# Reading an interface: a minibinder against FlgN

The target, the bacterial flagellar protein FlgN: MNGPALDDARTKKRFLEVLPLLISNLQDELTKIEALHSCLTREREILRGGSPQALFGSNDEKERIFAELAAIRSLRAPIMMELSDLSGIPSDQVTVSMLASLASGPVRRDLTTLRQRFGPLADEIRALNIRNRGLIENSRRYVKNWLTFLLNAAASAPCYAKSGAVPQAGIKGRFFRTEG

The starting binder, 65 residues long: MSGLSEAQIRELIKRYREKSAERGGSDSPEDIREIIREVSEENDVPVPEVLAVYSSRRIEEYLLG

Computed backbone of the complex, before any changes:
Amino acid sequence: MNGPALDDARTKKRFLEVLPLLISNLQDELTKIEALHSCLTREREILRGGSPQALFGSNDEKERIFAELAAIRSLRAPIMMELSDLSGIPSDQVTVSMLASLASGPVRRDLTTLRQRFGPLADEIRALNIRNRGLIENSRRYVKNWLTFLLNAAASAPCYAKSGAVPQAGIKGRFFRTEG
Amino acid sequence: MSGLSEAQIRELIKRYREKSAERGGSDSPEDIREIIREVSEENDVPVPEVLAVYSSRRIEEYLLG
């Protein structure tokens, strides 16, 4: 099913010369996805500590990783276009899996190994994301209950017993707008 | 678990997008924080929960692309 272009020795040579650039680009992406995984893993402990500054810091780290991932994908586009031209596969149809099937030896093995690693890592990231979201929701419910208790206590006596509480009731809106 | 409804989540995402567009789609940490605080205030949803909705969406957008 391969196009006649890959039967030409010069075209096949160039195709195999370009594939290492794709491998390097995919390795860079995998490294950053692993960094995202590590960030989400550490975020669990941040959520247990309840610090809003630490939580925003974790989000800043994720945004930096997303910017790097976007740059890596932008660099991949011209590599995929050249591989599309060389293979004869239309640019709107070409995939890494298809390109790996056209390769042989160590190049095919490397592409296949990289592709096989992305799926499970993405699944782990989804699971961590869901779990971390659940921890935030539970924390909100707990703080809301305590805030209601404190506001009722303050209405009957001028007593301020709060210190170190992270989320606090705000003035406008029901939750803390002024927490740092 | 008493979390945000699907309708509330859609509204938070919509408001975030509108405020981001007002700032030219800025990804600066300061702009993101400001937008999260504004969305939190307008919808009476705690900052950490709005941030969780935002972060979850960013991760899913990446994984779908």

The site lies across several target helices. It combines hydrophobic side chains, including I33, L55, F56, F66 and I125, with polar and charged ones such as E29, K62, E63, R73, R126 and N129. The binder meets it mainly through helix 3, with help from helix 2.

Every structure and every effect on binding here comes from computational prediction, not measurement. Each round makes substitutions in the current lead, the best design so far.

## Round 1: E22A+A52G+Y54H

Binder A52 rests on target I136, Y54 packs against and hydrogen-bonds to target E63, and E22 has no steady contact. Do these substitutions make the predicted association less stable?

No, it becomes more stable, and this variant is now the current lead. H54 keeps the hydrogen bond and G52 only grazes the target, while binder E49 and S56 gain packing on target I136 and R133, respectively. Losing a methyl group may let helix 3 settle closer, though no substitution is tested alone.

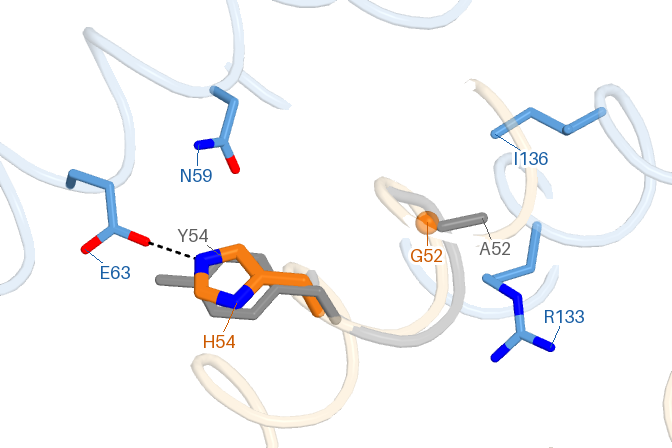
Y54H and A52G near target E63, R133 and I136, with old side chains gray, new ones orange and target residues blue. The close-ups each come from a single predicted structure, whose polar contacts are dashed; the text counts only contacts that most of the models share.

## Round 2: V53T+E60F+Y62H

Binder V53 grazes target R133, and E60 pairs with target R126. Binder Y62 lies against target I33, F66, L69 and R73 and hydrogen-bonds to E29. Is the prediction stronger binding, weaker binding or no change?

Much weaker predicted binding, with no reliable placement on the target. Histidine probably cannot match tyrosine's reach, and phenylalanine cannot form a salt bridge.

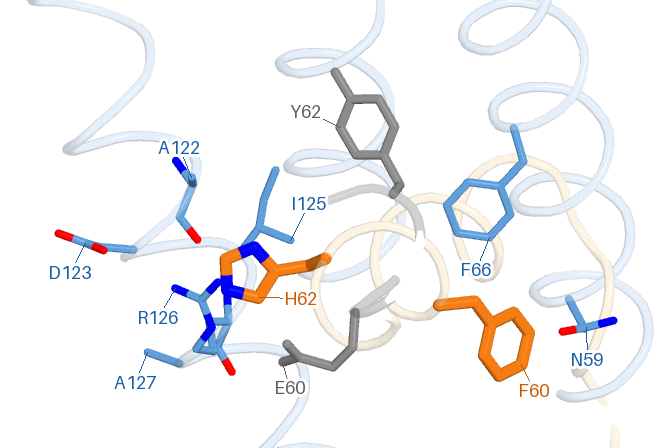
Y62H and E60F overlaid on the lead's pose, near target F66, I125 and R126.

## Round 3: L4Y+P29I+L51V

Binder L4 brushes target E137, P29 meets target D60, and L51 nestles against target L55, F56 and N59. Would you expect this variant to be affinity-enhancing, affinity-reducing or neutral?

Strongly affinity-reducing, by prediction, with no trustworthy bound structure. Valine may be too short to reach leucine's partners, although the other substitutions could contribute.

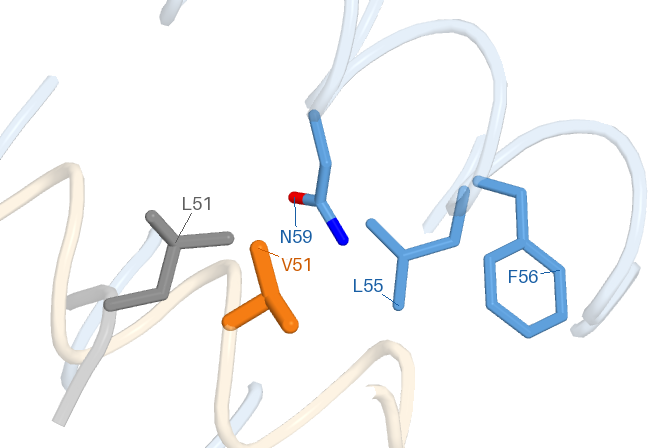
L51V beside target L55, F56 and N59.

## Round 4: E49S+L51I+R58K

Binder E49 touches target I136, L51 sits against the target's F56 patch, and R58 forms a salt bridge with target E63 while lying on F66. Should this variant bind worse than the current lead?

Yes, it is predicted to bind far worse, and its position is uncertain. Even conservative swaps alter shape: isoleucine branches nearer the backbone, and lysine lacks arginine's flat guanidinium group. Either might matter here.

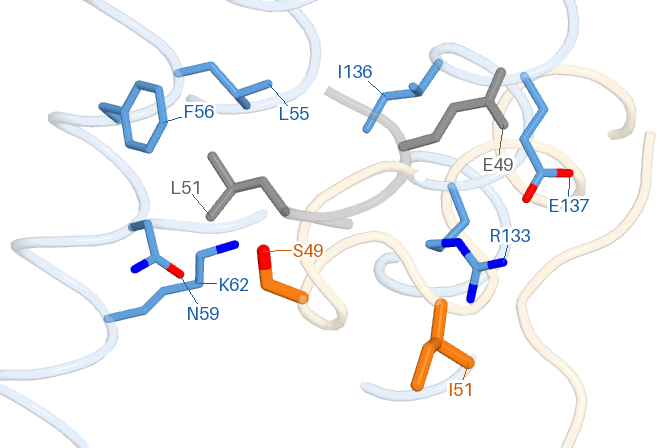
E49S and L51I overlaid on the lead's pose, near target L55, F56 and I136.

## Round 5: M1P+V47F+P48E

Binder M1 touches target G134, V47 meets target F56, and P48 rests on target Y142 and W146. Does the modelled complex lose stability?

Yes, it becomes less stable. P1 loses contact, F47 still meets target F56, and E48 touches target I136 and W146 but not Y142. A carboxylate probably suits this aromatic surface less well than proline's ring.

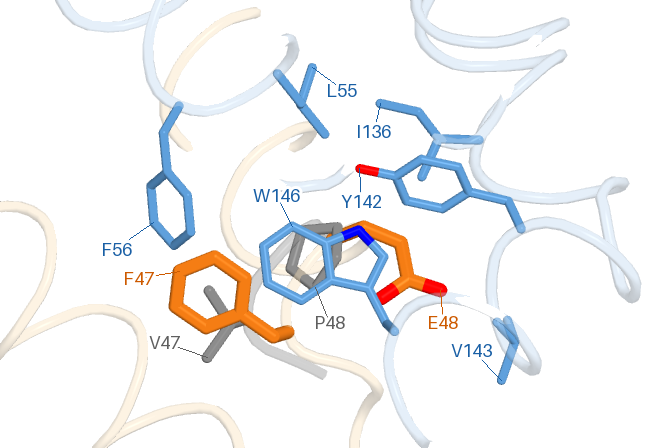
P48E and V47F near target F56, I136, Y142 and W146.

## Round 6: P46L+P48D+R58E

Binder P46 has no steady partner, P48 lies on target Y142 and W146, and R58 pairs with target E63. Which bin fits: stronger binder, weaker binder or no change?

A far weaker binder is predicted, with no dependable bound arrangement. Reversing the charge at binder position 58 plausibly repels target E63, while D48 would put charge against aromatic rings.

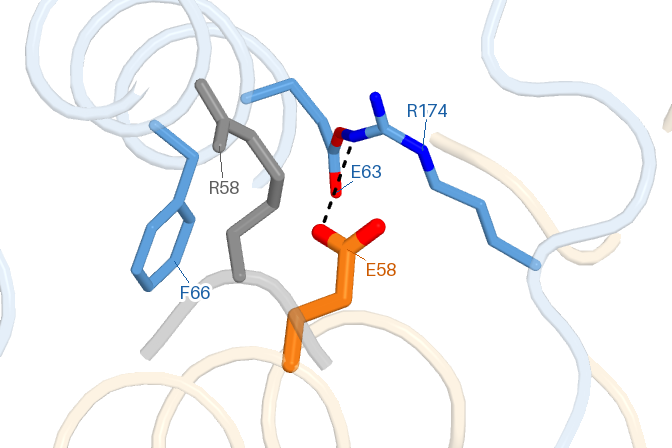
R58E near target E63 and F66.

## Round 7: M1L+L51V+V53Q

Binder M1 contacts target G134, L51 contacts target L55, F56 and N59, and V53 skims target R133. Is predicted affinity enhanced, reduced or unchanged?

Sharply reduced, and the modelled placement is unreliable. L51V has now fared badly with two different sets of companions, which strengthens suspicion of the shorter side chain without isolating it.

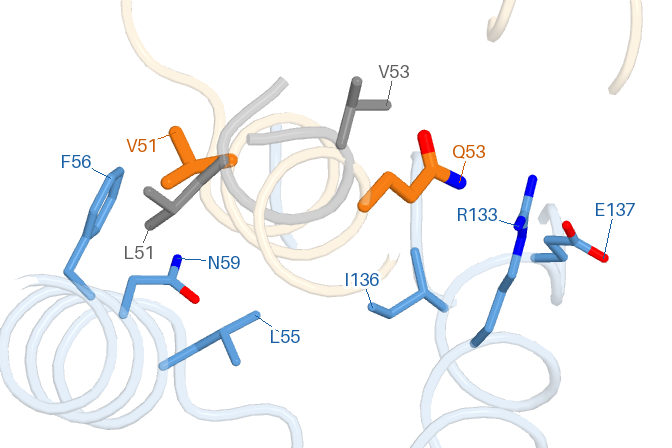
L51V and V53Q near target L55, F56, N59 and R133.

## Round 8: L4I+I32F+R33G

Binder L4 grazes target E137, and I32 touches target E63. Binder R33 lies on target F56 and forms a salt bridge with D60. Would you expect worse binding than the current lead's?

Yes, far worse in the prediction. I4 brushes target R140 and F32 adds contact with target N59, but G33 loses both partners. Glycine may also loosen helix 2.

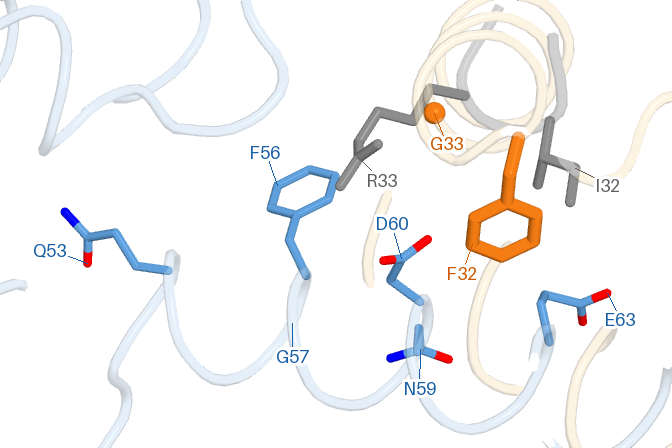
I32F and R33G near target F56, N59, D60 and E63.

## Round 9: M1N+S56K+I59L

Binder M1 meets target G134, and S56 hydrogen-bonds to target N129 and touches R133. Binder I59 fits against target L40, F66 and N129. Is the association destabilized?

Yes, its computed stability falls steeply. N1 and K56 make only glancing contacts, and L59 trades target L40 for I125. The lost hydrogen bond and lysine's charge near target R133 are plausible causes.

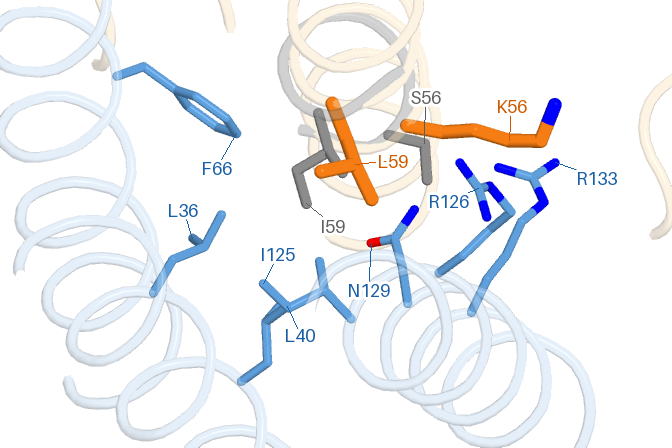
I59L and S56K near target L40, F66, I125, N129 and R133.

## Round 10: V47I+L51P+S56A

Binder V47 and L51 both lean on target F56, while S56 hydrogen-bonds to target N129. Stronger, weaker or the same?

Predicted binding is much weaker, and no convincing complex emerges. Proline within helix 3 probably disrupts its backbone hydrogen bonding, and alanine has no hydroxyl to offer target N129.

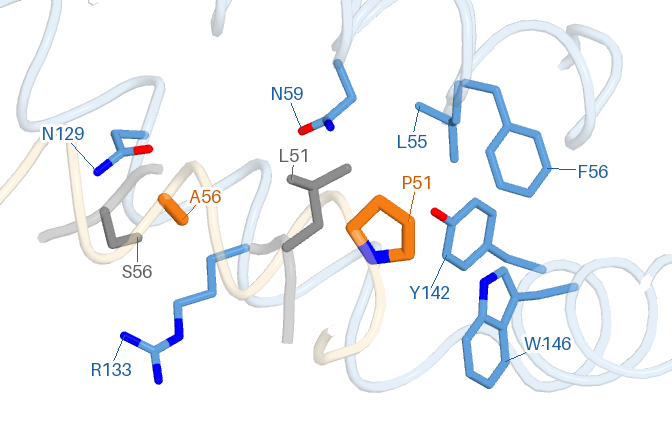
L51P and S56A near target L55, F56, N59 and N129.

## Round 11: V53A+I59E+Y62L

Binder V53 skims target R133, I59 meets target L40, F66 and N129, and Y62 reaches target E29, F66 and R73, among others. How would you classify the effect on affinity?

As a large predicted reduction, with the binding geometry unresolved. Glutamate would bring charge into a largely hydrophobic spot, and leucine lacks tyrosine's ring and hydroxyl, so both are suspects.

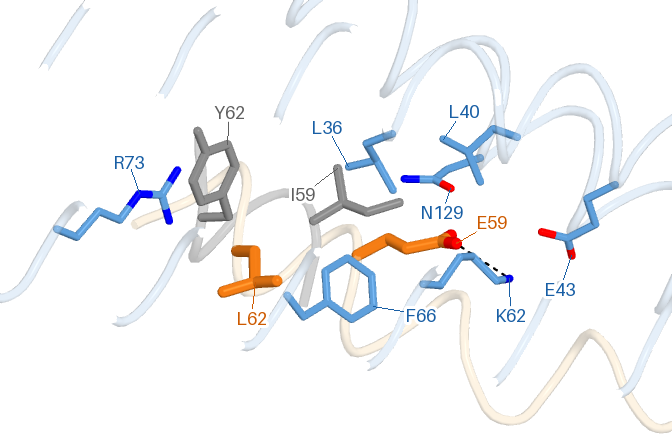
Y62L and I59E near target L40, F66, R73 and N129.

## Round 12: R17K+L63F+L64N

Binder L63 rests on target A122 and R126, while R17 and L64 have no steady contacts. Should this design bind worse than the current lead?

No, it is predicted to bind better, and all three substitutions carry forward. F63 reaches target I33, A122 and I125, and N64 hydrogen-bonds to target R126. Binder Y62 gains a hydrogen bond to target R73, and I59 exchanges target F66 for I125. The larger ring may fill the hydrophobic patch better while the amide supplies a polar partner, but their effects cannot be separated.

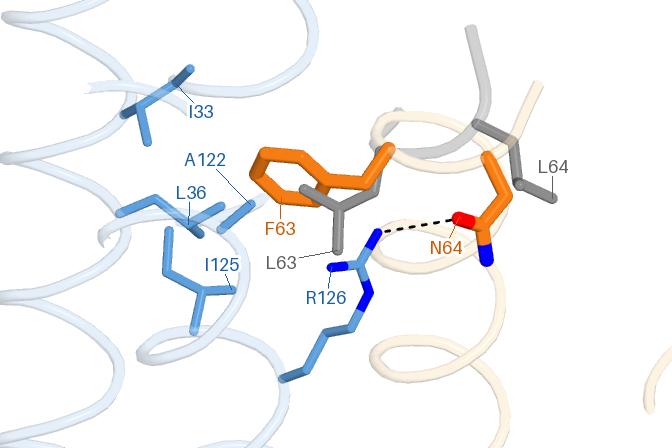
L63F and L64N near target I33, A122, I125 and R126.

## Round 13: S20Q+I32V+G65N

Binder I32 touches target E63, whereas S20 and G65 have no regular partners. Does the association become less stable?

No, predicted stability is about the same, and the current lead stays. V32 still meets target E63, and N65 brushes target R73. Binder E60 gains a salt bridge with target R126 as I36 loses target F56, changes that may offset each other.

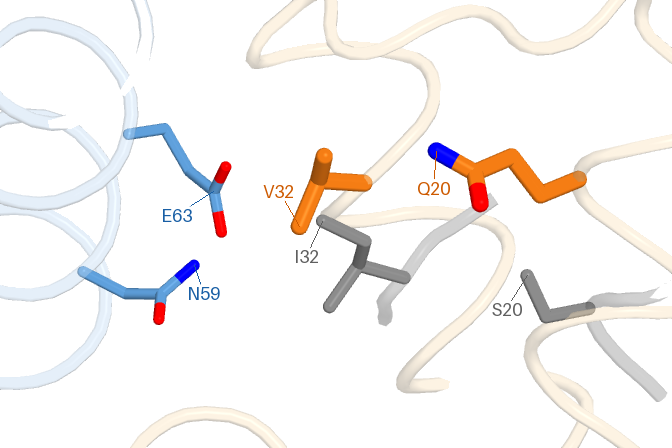
I32V and S20Q, with target N59 and E63.

## Round 14: E41D+R58W+F63Y

Binder E41 has no steady contact, R58 engages target E63 and F66, and F63 lies on target I33, A122 and I125. Where does this variant belong: stronger, weaker or unchanged?

Far weaker, by prediction. The binder shifts, and its E49 loses target I136 and R140. W58 packs broadly but forms no salt bridge, and Y63 trades target I33 for R126. Added bulk seems a poor replacement for the charge pair, though the new hydroxyl could also interfere.

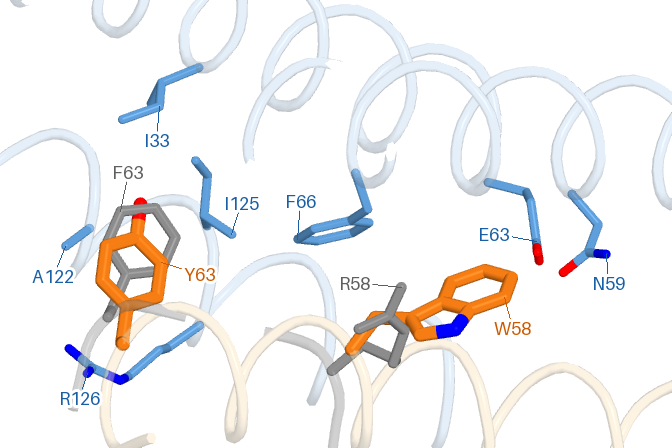
F63Y and R58W near target I33, E63, F66 and I125.

## Round 15: K19H+E41R+R57Y

Binder K19, E41 and R57 sit in helices 1, 2 and 3, none in steady contact with the target. Is the variant affinity-enhancing, affinity-reducing or neutral?

Affinity-enhancing in the prediction, and it becomes the current lead. The new side chains also lack steady partners, so their contacts do not explain the gain. Elsewhere, binder S55 hydrogen-bonds to target N129, E60 pairs with target R126 and Y62 meets target F66, while I59 loses target L40. The effect may be indirect.

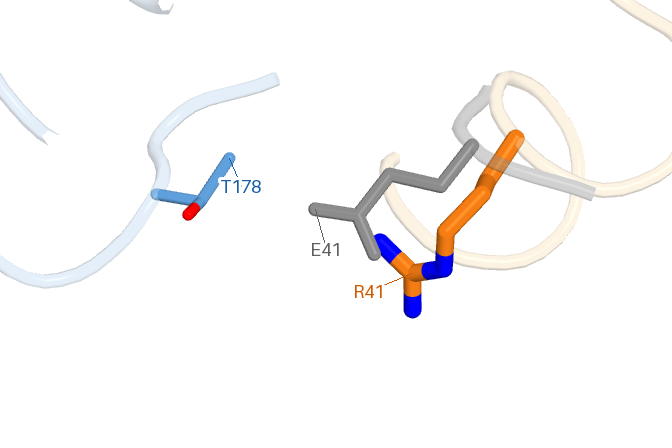
E41R, with target T178.

## Round 16: P48Y+L51T+R58T

Binder P48 rests on target Y142 and W146, L51 on target L55, F56 and N59, and R58 on target F66 while pairing with E63. Should we expect worse binding than the current lead's?

Yes, predicted binding is far worse, and the binder moves. Y48 meets target F56 instead, T51 retains only target N59, and T58 only target F66. Losing hydrophobic packing and a salt bridge together probably accounts for the drop.

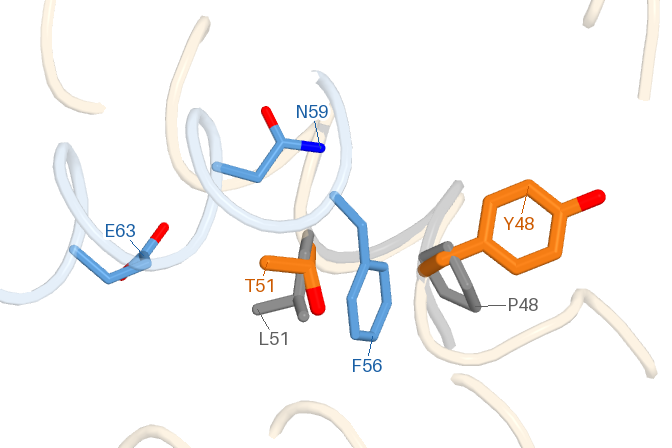
P48Y and L51T near target F56 and N59, with the earlier binder overlaid on the new pose.

## Round 17: R33M+V53D+S55Q

Binder R33 engages target F56 and D60, V53 grazes target R133, and S55 hydrogen-bonds to target K62 and N129. Is the resulting complex less stable?

Yes, the modelled complex is much less stable, and the binder is repositioned. D53 gains a salt bridge with target R133, but M33 loses the one with target D60, and Q55 keeps target K62 without N129. The new charge pair apparently cannot repay those losses.

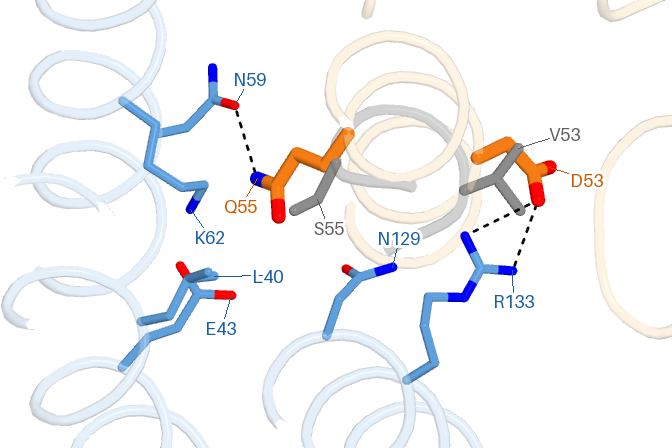
S55Q and V53D near target K62, N129 and R133.

## Round 18: E49M+R58K+Y62F

Binder E49 touches target I136, R58 engages target E63 and F66, and Y62 hydrogen-bonds to target E29 and R73. Stronger binder, weaker binder or no change?

A weaker binder is predicted, so the current lead stands. M49 only skims the target, and K58 keeps both the salt bridge and the packing. F62 packs well and retains a backbone hydrogen bond to target R73, but the hydroxyl's bonds are gone, a likely part of the cost.

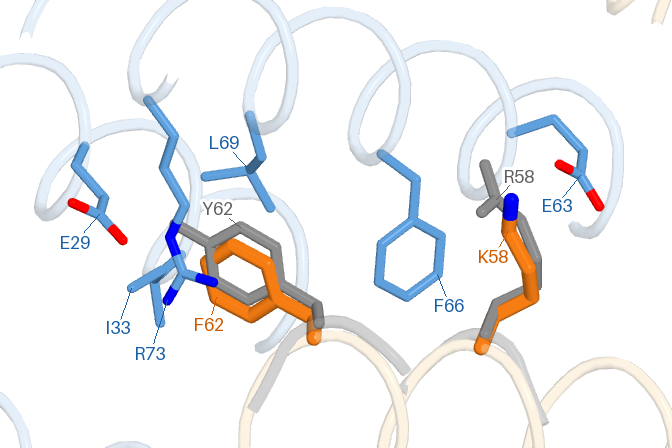
Y62F and R58K near target E29, E63, F66 and R73.

## What FlgN wants from a binder

The best design comes from round 15 and is predicted to bind far better than the start. It carries R17K+K19H+E22A+E41R+A52G+Y54H+R57Y+L63F+L64N.

Its sequence: MSGLSEAQIRELIKRYKEHSAARGGSDSPEDIREIIREVSRENDVPVPEVLGVHSSYRIEEYFNG

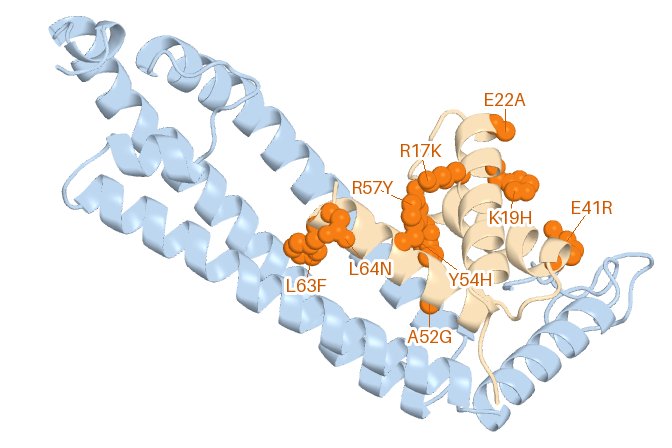
The final complex, with the target pale blue, the binder pale orange and side chains that differ from the start as orange spheres.

Because substitutions always come in groups, preferences at single positions are inferences. The predictions favor a binder helix 3 with well-fitted nonpolar side chains: P48 against target Y142 and W146, L51 against target L55 and F56, I59 against target I125, and F63 against target I33, A122 and I125. At binder position 62 they favor tyrosine, which offers both a ring and a hydroxyl.

Around that packing, they favor complementary charges, with binder R33, R58 and E60 facing target D60, E63 and R126, respectively. Small serines at binder positions 55 and 56 hydrogen-bond to target N129, while binder H54 and N64 do the same with target E63 and R126.

The predictions disfavor variants that replace binder L51, R58 or Y62, even conservatively, or that put acids at 48 or 59, long side chains at 55 or 56, or proline in the middle of helix 3. They also disfavor gaining a new contact at the expense of these established ones.